User: A phenylalanine on one of the target's helices nestles between two helices of a 92-residue minibinder. The target is a Cof-type hydrolase of HAD subfamily IIB, from Oscillospiraceae.

Target: MSTLYITDLDGTLLNKQSAVSEHSAKIINQLIDQGALFSVATARSAASAMEKLSDIHFHLPVALMNGVLMFDTHTHTYTHHIAIDNVNAATVMDVMDKYGQTAYVFTFAQNQLYANYKCFSTQFQQKFCDERKSSGLKKFEMVDTFQSLLGVRDVIFFSMTGTYEQLLPICDELKTVTQGLNILMYKDFVEGIWFLEIFDASASKASALRYLKQYSGASEAVCFGDNYNDVDMMHTADRSYAVANAVDAAKQAATAVIGYNYNDAVAEFIREDYKKADIK

Starting binder: GETYIQKLRGAILFAIQLLYEGEPLITEEDYEFMERFFKGFGELIEEYKKNLDPNSPDYEENLKLYKEAKKKYEYKKKEFEEKYRRYKERKQ

Predicted starting complex, target first:
Amino acid sequence: MSTLYITDLDGTLLNKQSAVSEHSAKIINQLIDQGALFSVATARSAASAMEKLSDIHFHLPVALMNGVLMFDTHTHTYTHHIAIDNVNAATVMDVMDKYGQTAYVFTFAQNQLYANYKCFSTQFQQKFCDERKSSGLKKFEMVDTFQSLLGVRDVIFFSMTGTYEQLLPICDELKTVTQGLNILMYKDFVEGIWFLEIFDASASKASALRYLKQYSGASEAVCFGDNYNDVDMMHTADRSYAVANAVDAAKQAATAVIGYNYNDAVAEFIREDYKKADIK
Amino acid sequence: GETYIQKLRGAILFAIQLLYEGEPLITEEDYEFMERFFKGFGELIEEYKKNLDPNSPDYEENLKLYKEAKKKYEYKKKEFEEKYRRYKERKQ
């Protein structure tokens, strides 16, 4: 019998300083060395997640961008992705044109993530992109229109930034004219700046859990979370635990409530649970 | 046609979004690039402010973006400057 442990990052594995504590990293690495199956599921991109996860020596891929991408932290390669179908992608692009809204449109081909953008109206934007250093995590490419991407590479994700007033009508229209998409609108840490993110409905932390359970060969999946976007993963897992700082909906969905994220609750729970499982 | 204010708004939102999608800063070249980015972004924010028209029907919305962009800029710039300071200390 083998157990997969999968955790959310922000508010769950990460402490008040938005970091994996030294104590948590030590516990998790020792468990991984003993054969524990451990991974994460996060809304973060590879660059953002790797900044937080560099002290953990994963043996499994991590789920990024709410399950849109599976990433091998050792080889810095993407091992799996979920695409938006071309009809839905075209509809999103057409709605963006209607409102005069631009985005980063993420595409994937041949193990390369592309962040596609349109010709910019200012020298600042153009200079920044011209000087931008490419990395193995993503490549910036300028396109004349986003529609040129359809059928050429897999469209996997749209990311828009704006004010509430700019993004809300776009969000509302997309929810009316599309089906089978996640359409997530949320505000920045600093008031007044909002994000609108769009990806295929089959991608979620729940689908990431299912993918990783199958990938690892685990007979049981245990997950950890704190917020509304963890509830489906909690219902999908065989056992689920909410941190004490979680919202009520996550606590109600979970099998039980554990300690606070800032007290290493996830790592401490896994260590005790793994001992009880008497892993062979 | 886009108006000049609309172009500057687009540039500001572009810059904010890229701060979230930033690559790890490893080499001194990476830090020097980000230093130039913050200088340009600061100049862009001030150019935007100079072009705000109090008599425009969009003034309140445009002013709100200026205030929020300046706040984000100052927060991220301070965070970057501390990272760069620590980087220089480790190098010598």

How should I read the comparisons?

Reply: All structures and binding effects here are computed rather than measured, so they may be mistaken. Each step makes substitutions in the parent sequence, the best binder so far.

User: What about K7->N and I16->M in binder helix 1?

Reply: K7 rests on target S121, and I16 on target I193. Predicted stability is essentially unchanged, so the parent sequence stays. N7 only grazes the target loop, while M16 keeps the I193 contact, suggesting that either hydrophobic side chain serves.

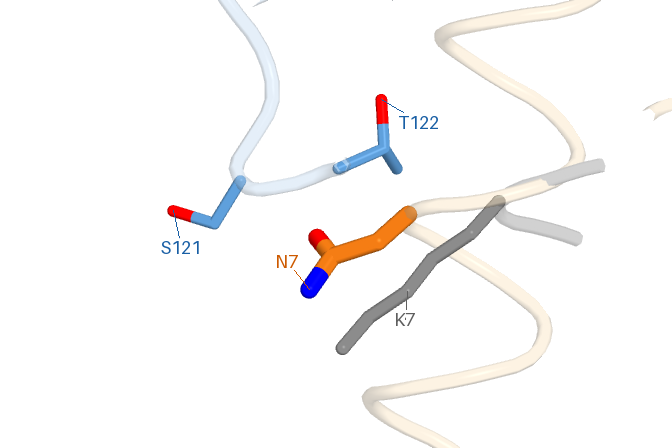
K7->N near target S121 and T122, with the old side chain gray, the new one orange and target residues blue. These views use one predicted model apiece and draw its polar contacts as dashes; the text goes by what most predictions agree on, which may be fewer bonds.

User: And E21->T with Y75->Q?

Reply: E21, in helix 1, forms a salt bridge with target K138; Y75, in helix 3, lies against target F189. The pair is predicted to be neutral and is dropped. T21 keeps a backbone hydrogen bond to K138 and meets target F106, while Q75 has no lasting partner. New packing by the binder's loop may offset the losses.

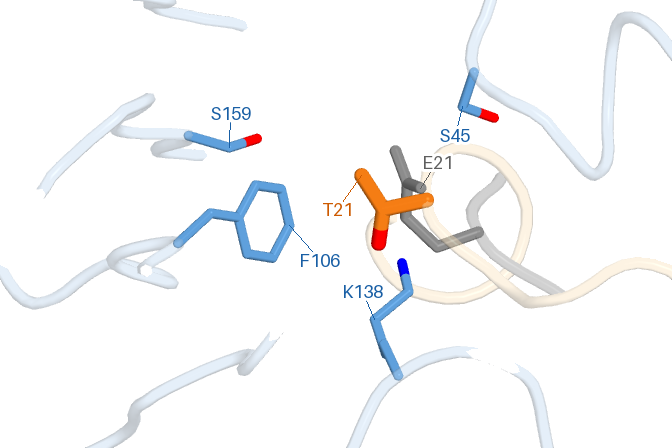
E21->T beside target F106 and K138.

User: What do E2->Y and R9->Y do?

Reply: Near the binder's N-terminus, E2 brushes target S121, and R9 skims target T163 and Q166. The modelled complex is about as stable as before, and neither is kept. Y2 finds no steady partner, while Y9 hydrogen-bonds to Q166, a gain perhaps cancelled by contacts lost at binder Q17.

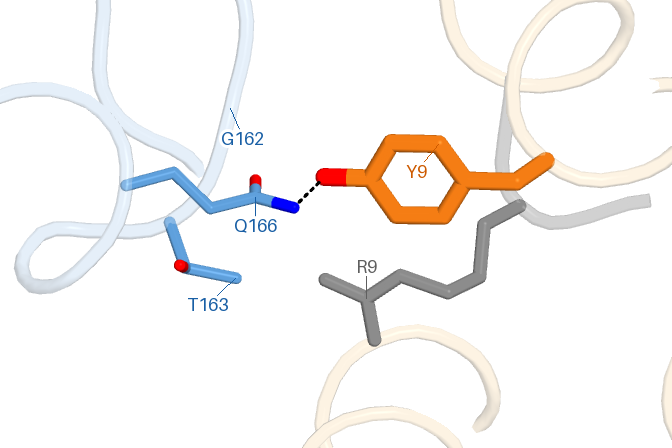
R9->Y near target T163 and Q166.

User: How about F33->Q and R36->I in helix 2?

Reply: F33 lies against target F128, E131 and R132, and R36 pairs with E131's charge. This step is predicted to destabilize the complex and is discarded. The binder cannot be placed reliably, so its new contacts are unknown. Losing the aromatic packing, the salt bridge or both could be responsible.

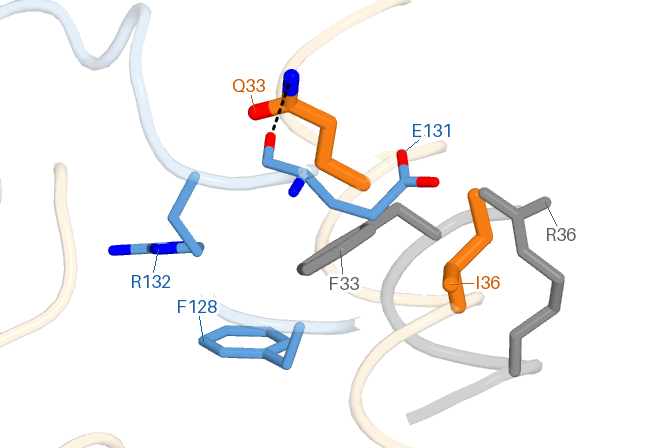
F33->Q and R36->I by target F128, E131 and R132.

User: What happens with L18->Y and Y20->K in helix 1?

Reply: L18 touches target F128; Y20 hydrogen-bonds to target D188 and leans on F195. Together the substitutions are predicted to stabilize the complex greatly, and both enter the parent sequence. Y18 spans target F128 and F140, while K20 keeps the F195 contact and forms a salt bridge with target E197. A larger ring and a long, positive side chain plausibly suit these partners, but neither is tested alone.

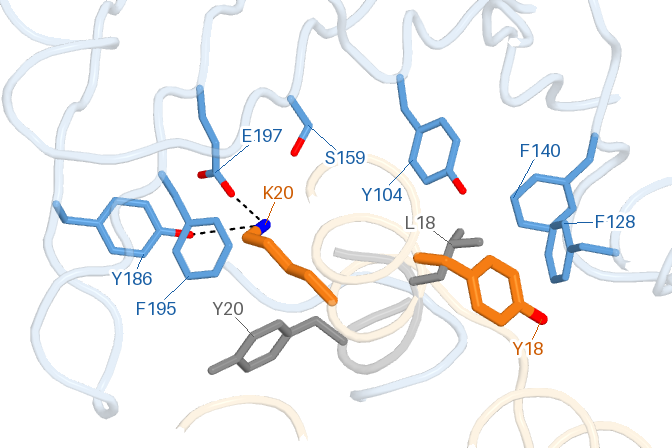
L18->Y and Y20->K among target F128, F140, F195 and E197.

User: And E2->L with F14->Y?

Reply: E2 now touches target F120, and F14, in helix 1, sits among target Y104, Y117, F124, Q125 and F128. The pair is predicted to stabilize the complex and is carried forward. L2 stays on F120. Y14 shifts to hydrogen-bond with target T102 and the backbones of A103 and K118. Its hydroxyl may anchor the ring, although L2 could also contribute.

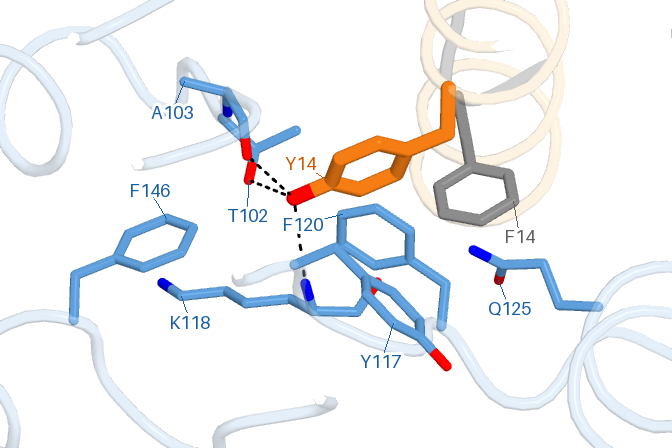
F14->Y with target T102, A103, Y117 and K118.

User: What of L44->Q and E68->H?

Reply: L44, in helix 2, contacts target F124; E68, in helix 3, lies on target G192 and I193. No real change in stability is predicted, so the parent sequence stands. Q44 adds a hydrogen bond to target T122, and H68 to the backbone of target E191. These bonds may merely repay the cost of taking polar groups out of water.

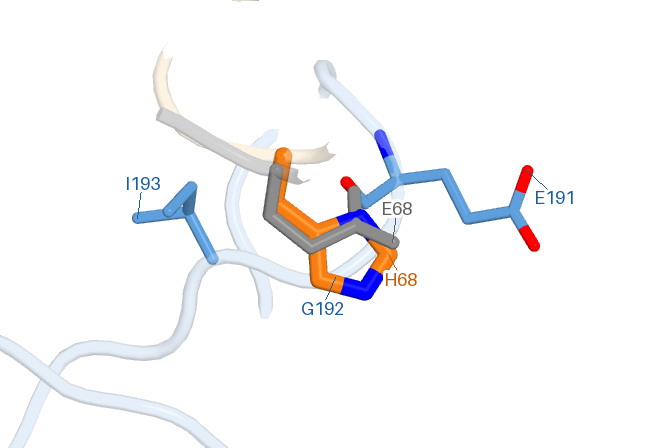
E68->H against target E191, G192 and I193.

User: Suppose helix 1 takes G10->L and Y14->H?

Reply: G10 hardly reaches target F120, while Y14 bonds to target T102, A103 and K118. The prediction is level with the parent sequence, which is retained. L10 packs against T102 and F120, and H14 hydrogen-bonds to target Y104 and Q125 instead. Either could compensate for the missing tyrosine.

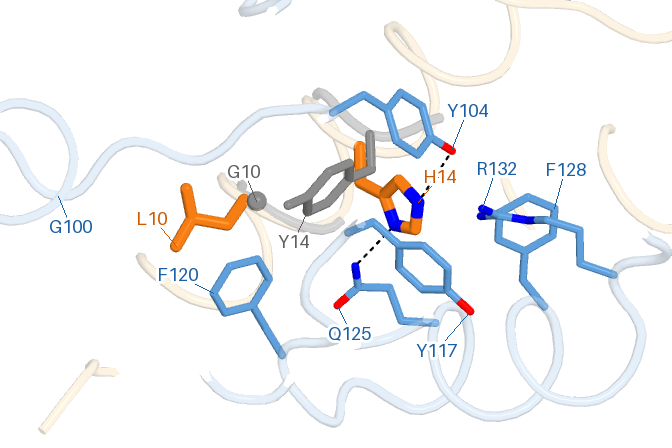
G10->L and Y14->H near target Y104, F120 and Q125.

User: How do R9->K and Q17->N fare?

Reply: In helix 1, R9 now hydrogen-bonds to target Q166, and Q17 to target S159 and T161. Computed stability holds steady, and neither is adopted. K9 scarcely meets Q166, but N17 keeps both strand partners, so a shorter amide seems adequate.

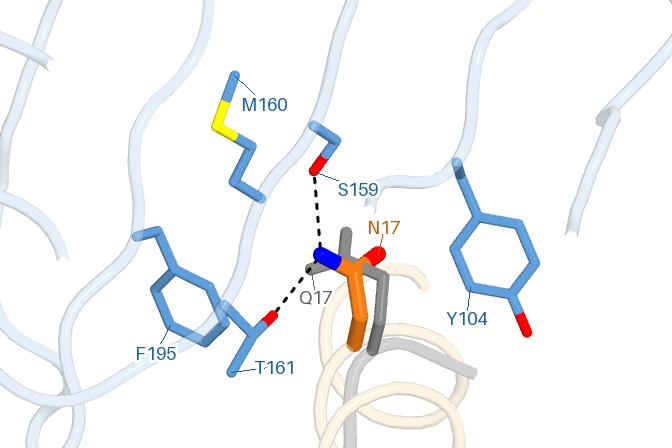
Q17->N beside target Y104, S159 and T161.

User: And F41->L with K64->M?

Reply: F41, in helix 2, meets target F124; K64, in helix 3, forms a salt bridge with target E165. These substitutions are predicted to destabilize the complex and are left out. L41 still reaches F124, but M64 has no stable contact. The lost charge pair is a likely cause, though removing the ring may matter too.

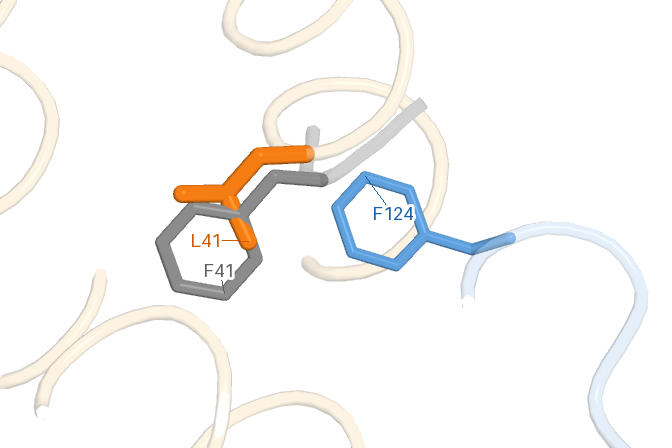
F41->L next to target F124.

User: What about A11->H and E68->A?

Reply: A11, in helix 1, touches target T122 and Q125, and E68 rests on target G192 and I193. Both substitutions join the parent sequence, since the step is predicted to stabilize the complex. H11 hydrogen-bonds to T122 and the backbone of target F120, and reaches target F124. A68 keeps the same loop contacts, possibly without the cost of burying a charge. This step alone cannot divide the credit.

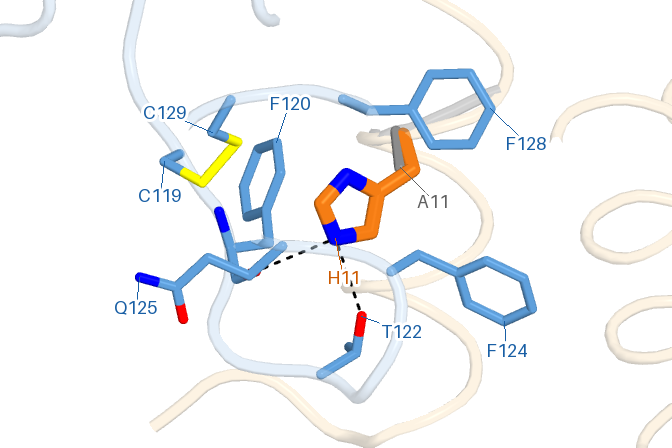
A11->H among target F120, T122 and F124.

User: What follows from Y4->R and H11->A?

Reply: Y4, early in helix 1, lies on target T122 and hydrogen-bonds to Q123; H11 bonds to target F120 and T122. The predicted effect is negligible, and the parent sequence remains. R4 makes no persistent contact, and A11 returns to target T122 and Q125. Histidine thus looks dispensable, hinting that A68 mattered in the previous step.

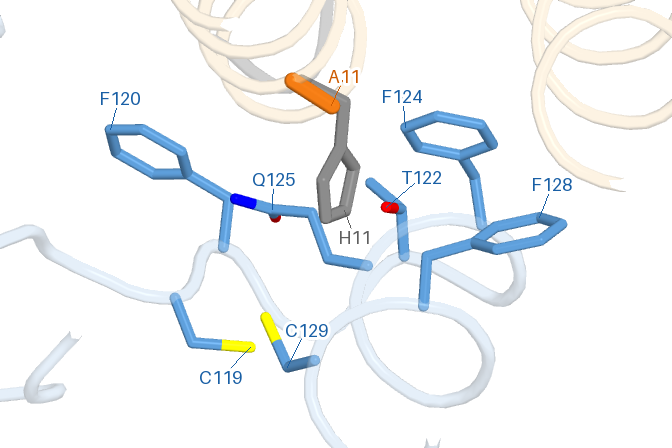
H11->A near target F120, T122 and Q125.

User: And G10->I with K83->R?

Reply: G10 grazes target T102 and F120, while K83, in helix 3, pairs with target E51. Stability is expected to stay much the same, so neither is taken up. I10 only brushes T102, and R83 preserves the salt bridge, which apparently accepts either positive residue.

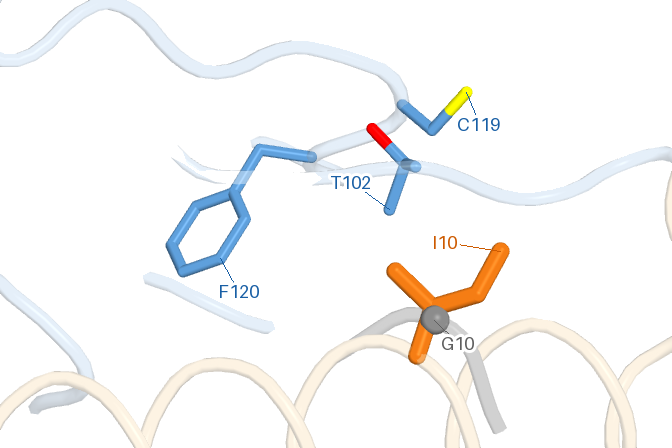
G10->I by target T102 and F120.

User: How does Y4->R do alongside Y14->F?

Reply: Y4 contacts target T122 and Q123, and Y14 bonds to the target backbone at A103 and K118. This combination is predicted to destabilize the complex and is set aside. R4 again lacks a partner, while F14 loses the backbone bonds and settles toward target Q125 and F128. Since Y4->R was tolerated alongside H11->A, the missing hydroxyl is the likelier cause.

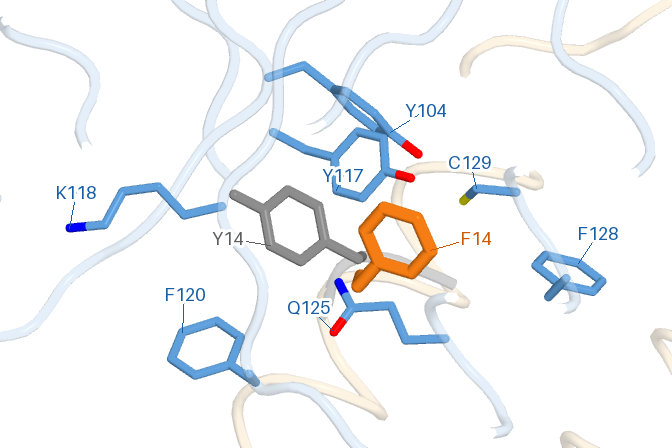
Y14->F among target Y104, Y117, K118 and F128.

User: What about H11->D and A68->R?

Reply: H11 engages target F120, T122 and F124, and A68 sits on target G192 and I193. The step is predicted to destabilize the complex severely, so the parent sequence is kept. D11 bonds to T122 but leaves both rings, while R68 touches the same residues as alanine. Contacts alone do not explain so large a drop; placing charge in either snug spot may be costly.

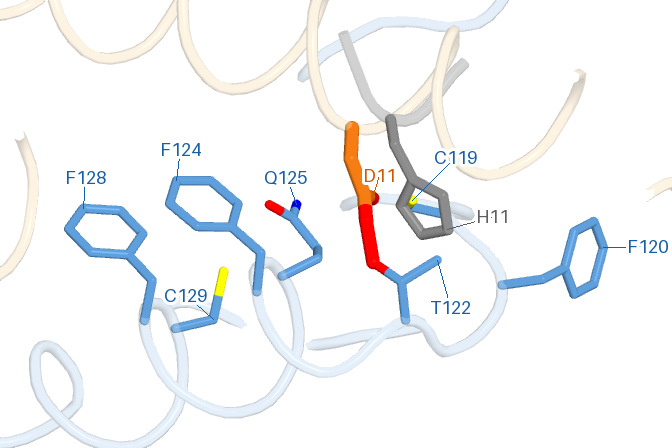
H11->D near target F120, T122 and Q125.

User: Which design ranks highest overall?

Reply: The one carrying E2->L, A11->H, F14->Y, L18->Y, Y20->K and E68->A. Relative to the start, this set is predicted to stabilize the complex greatly, with a confidently modelled interface.

Final binder: GLTYIQKLRGHILYAIQYLKEGEPLITEEDYEFMERFFKGFGELIEEYKKNLDPNSPDYEENLKLYKAAKKKYEYKKKEFEEKYRRYKERKQ

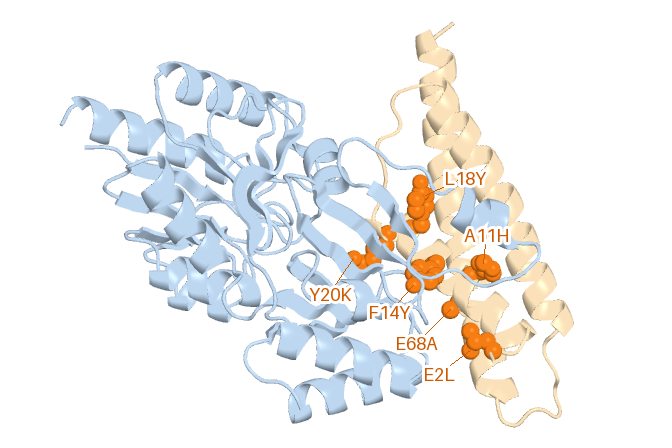
The final complex, with the target pale blue, the binder pale orange and side chains that differ from the start as orange spheres.

User: So what does this target want from a binder?

Reply: The predictions favor an interface centered on helix 1. Position 14 suits a ring that can hydrogen-bond: tyrosine is preferred to phenylalanine, and histidine is tolerated alongside L10. An amide at 17 meets target S159 and T161. Y18 and K20 are favored as a pair, facing target F140 and E197 respectively.

Helix 2 supplies hydrophobic cover for target F124 and F128. In helix 3, the models favor small, uncharged alanine at 68 and retain positive residues opposite target E165, D188 and E51. Binder positions 9 and 10 appear permissive.

The predictions argue against giving up binder F33 with R36, or F41 with K64, and most strongly against combining aspartate at 11 with arginine at 68.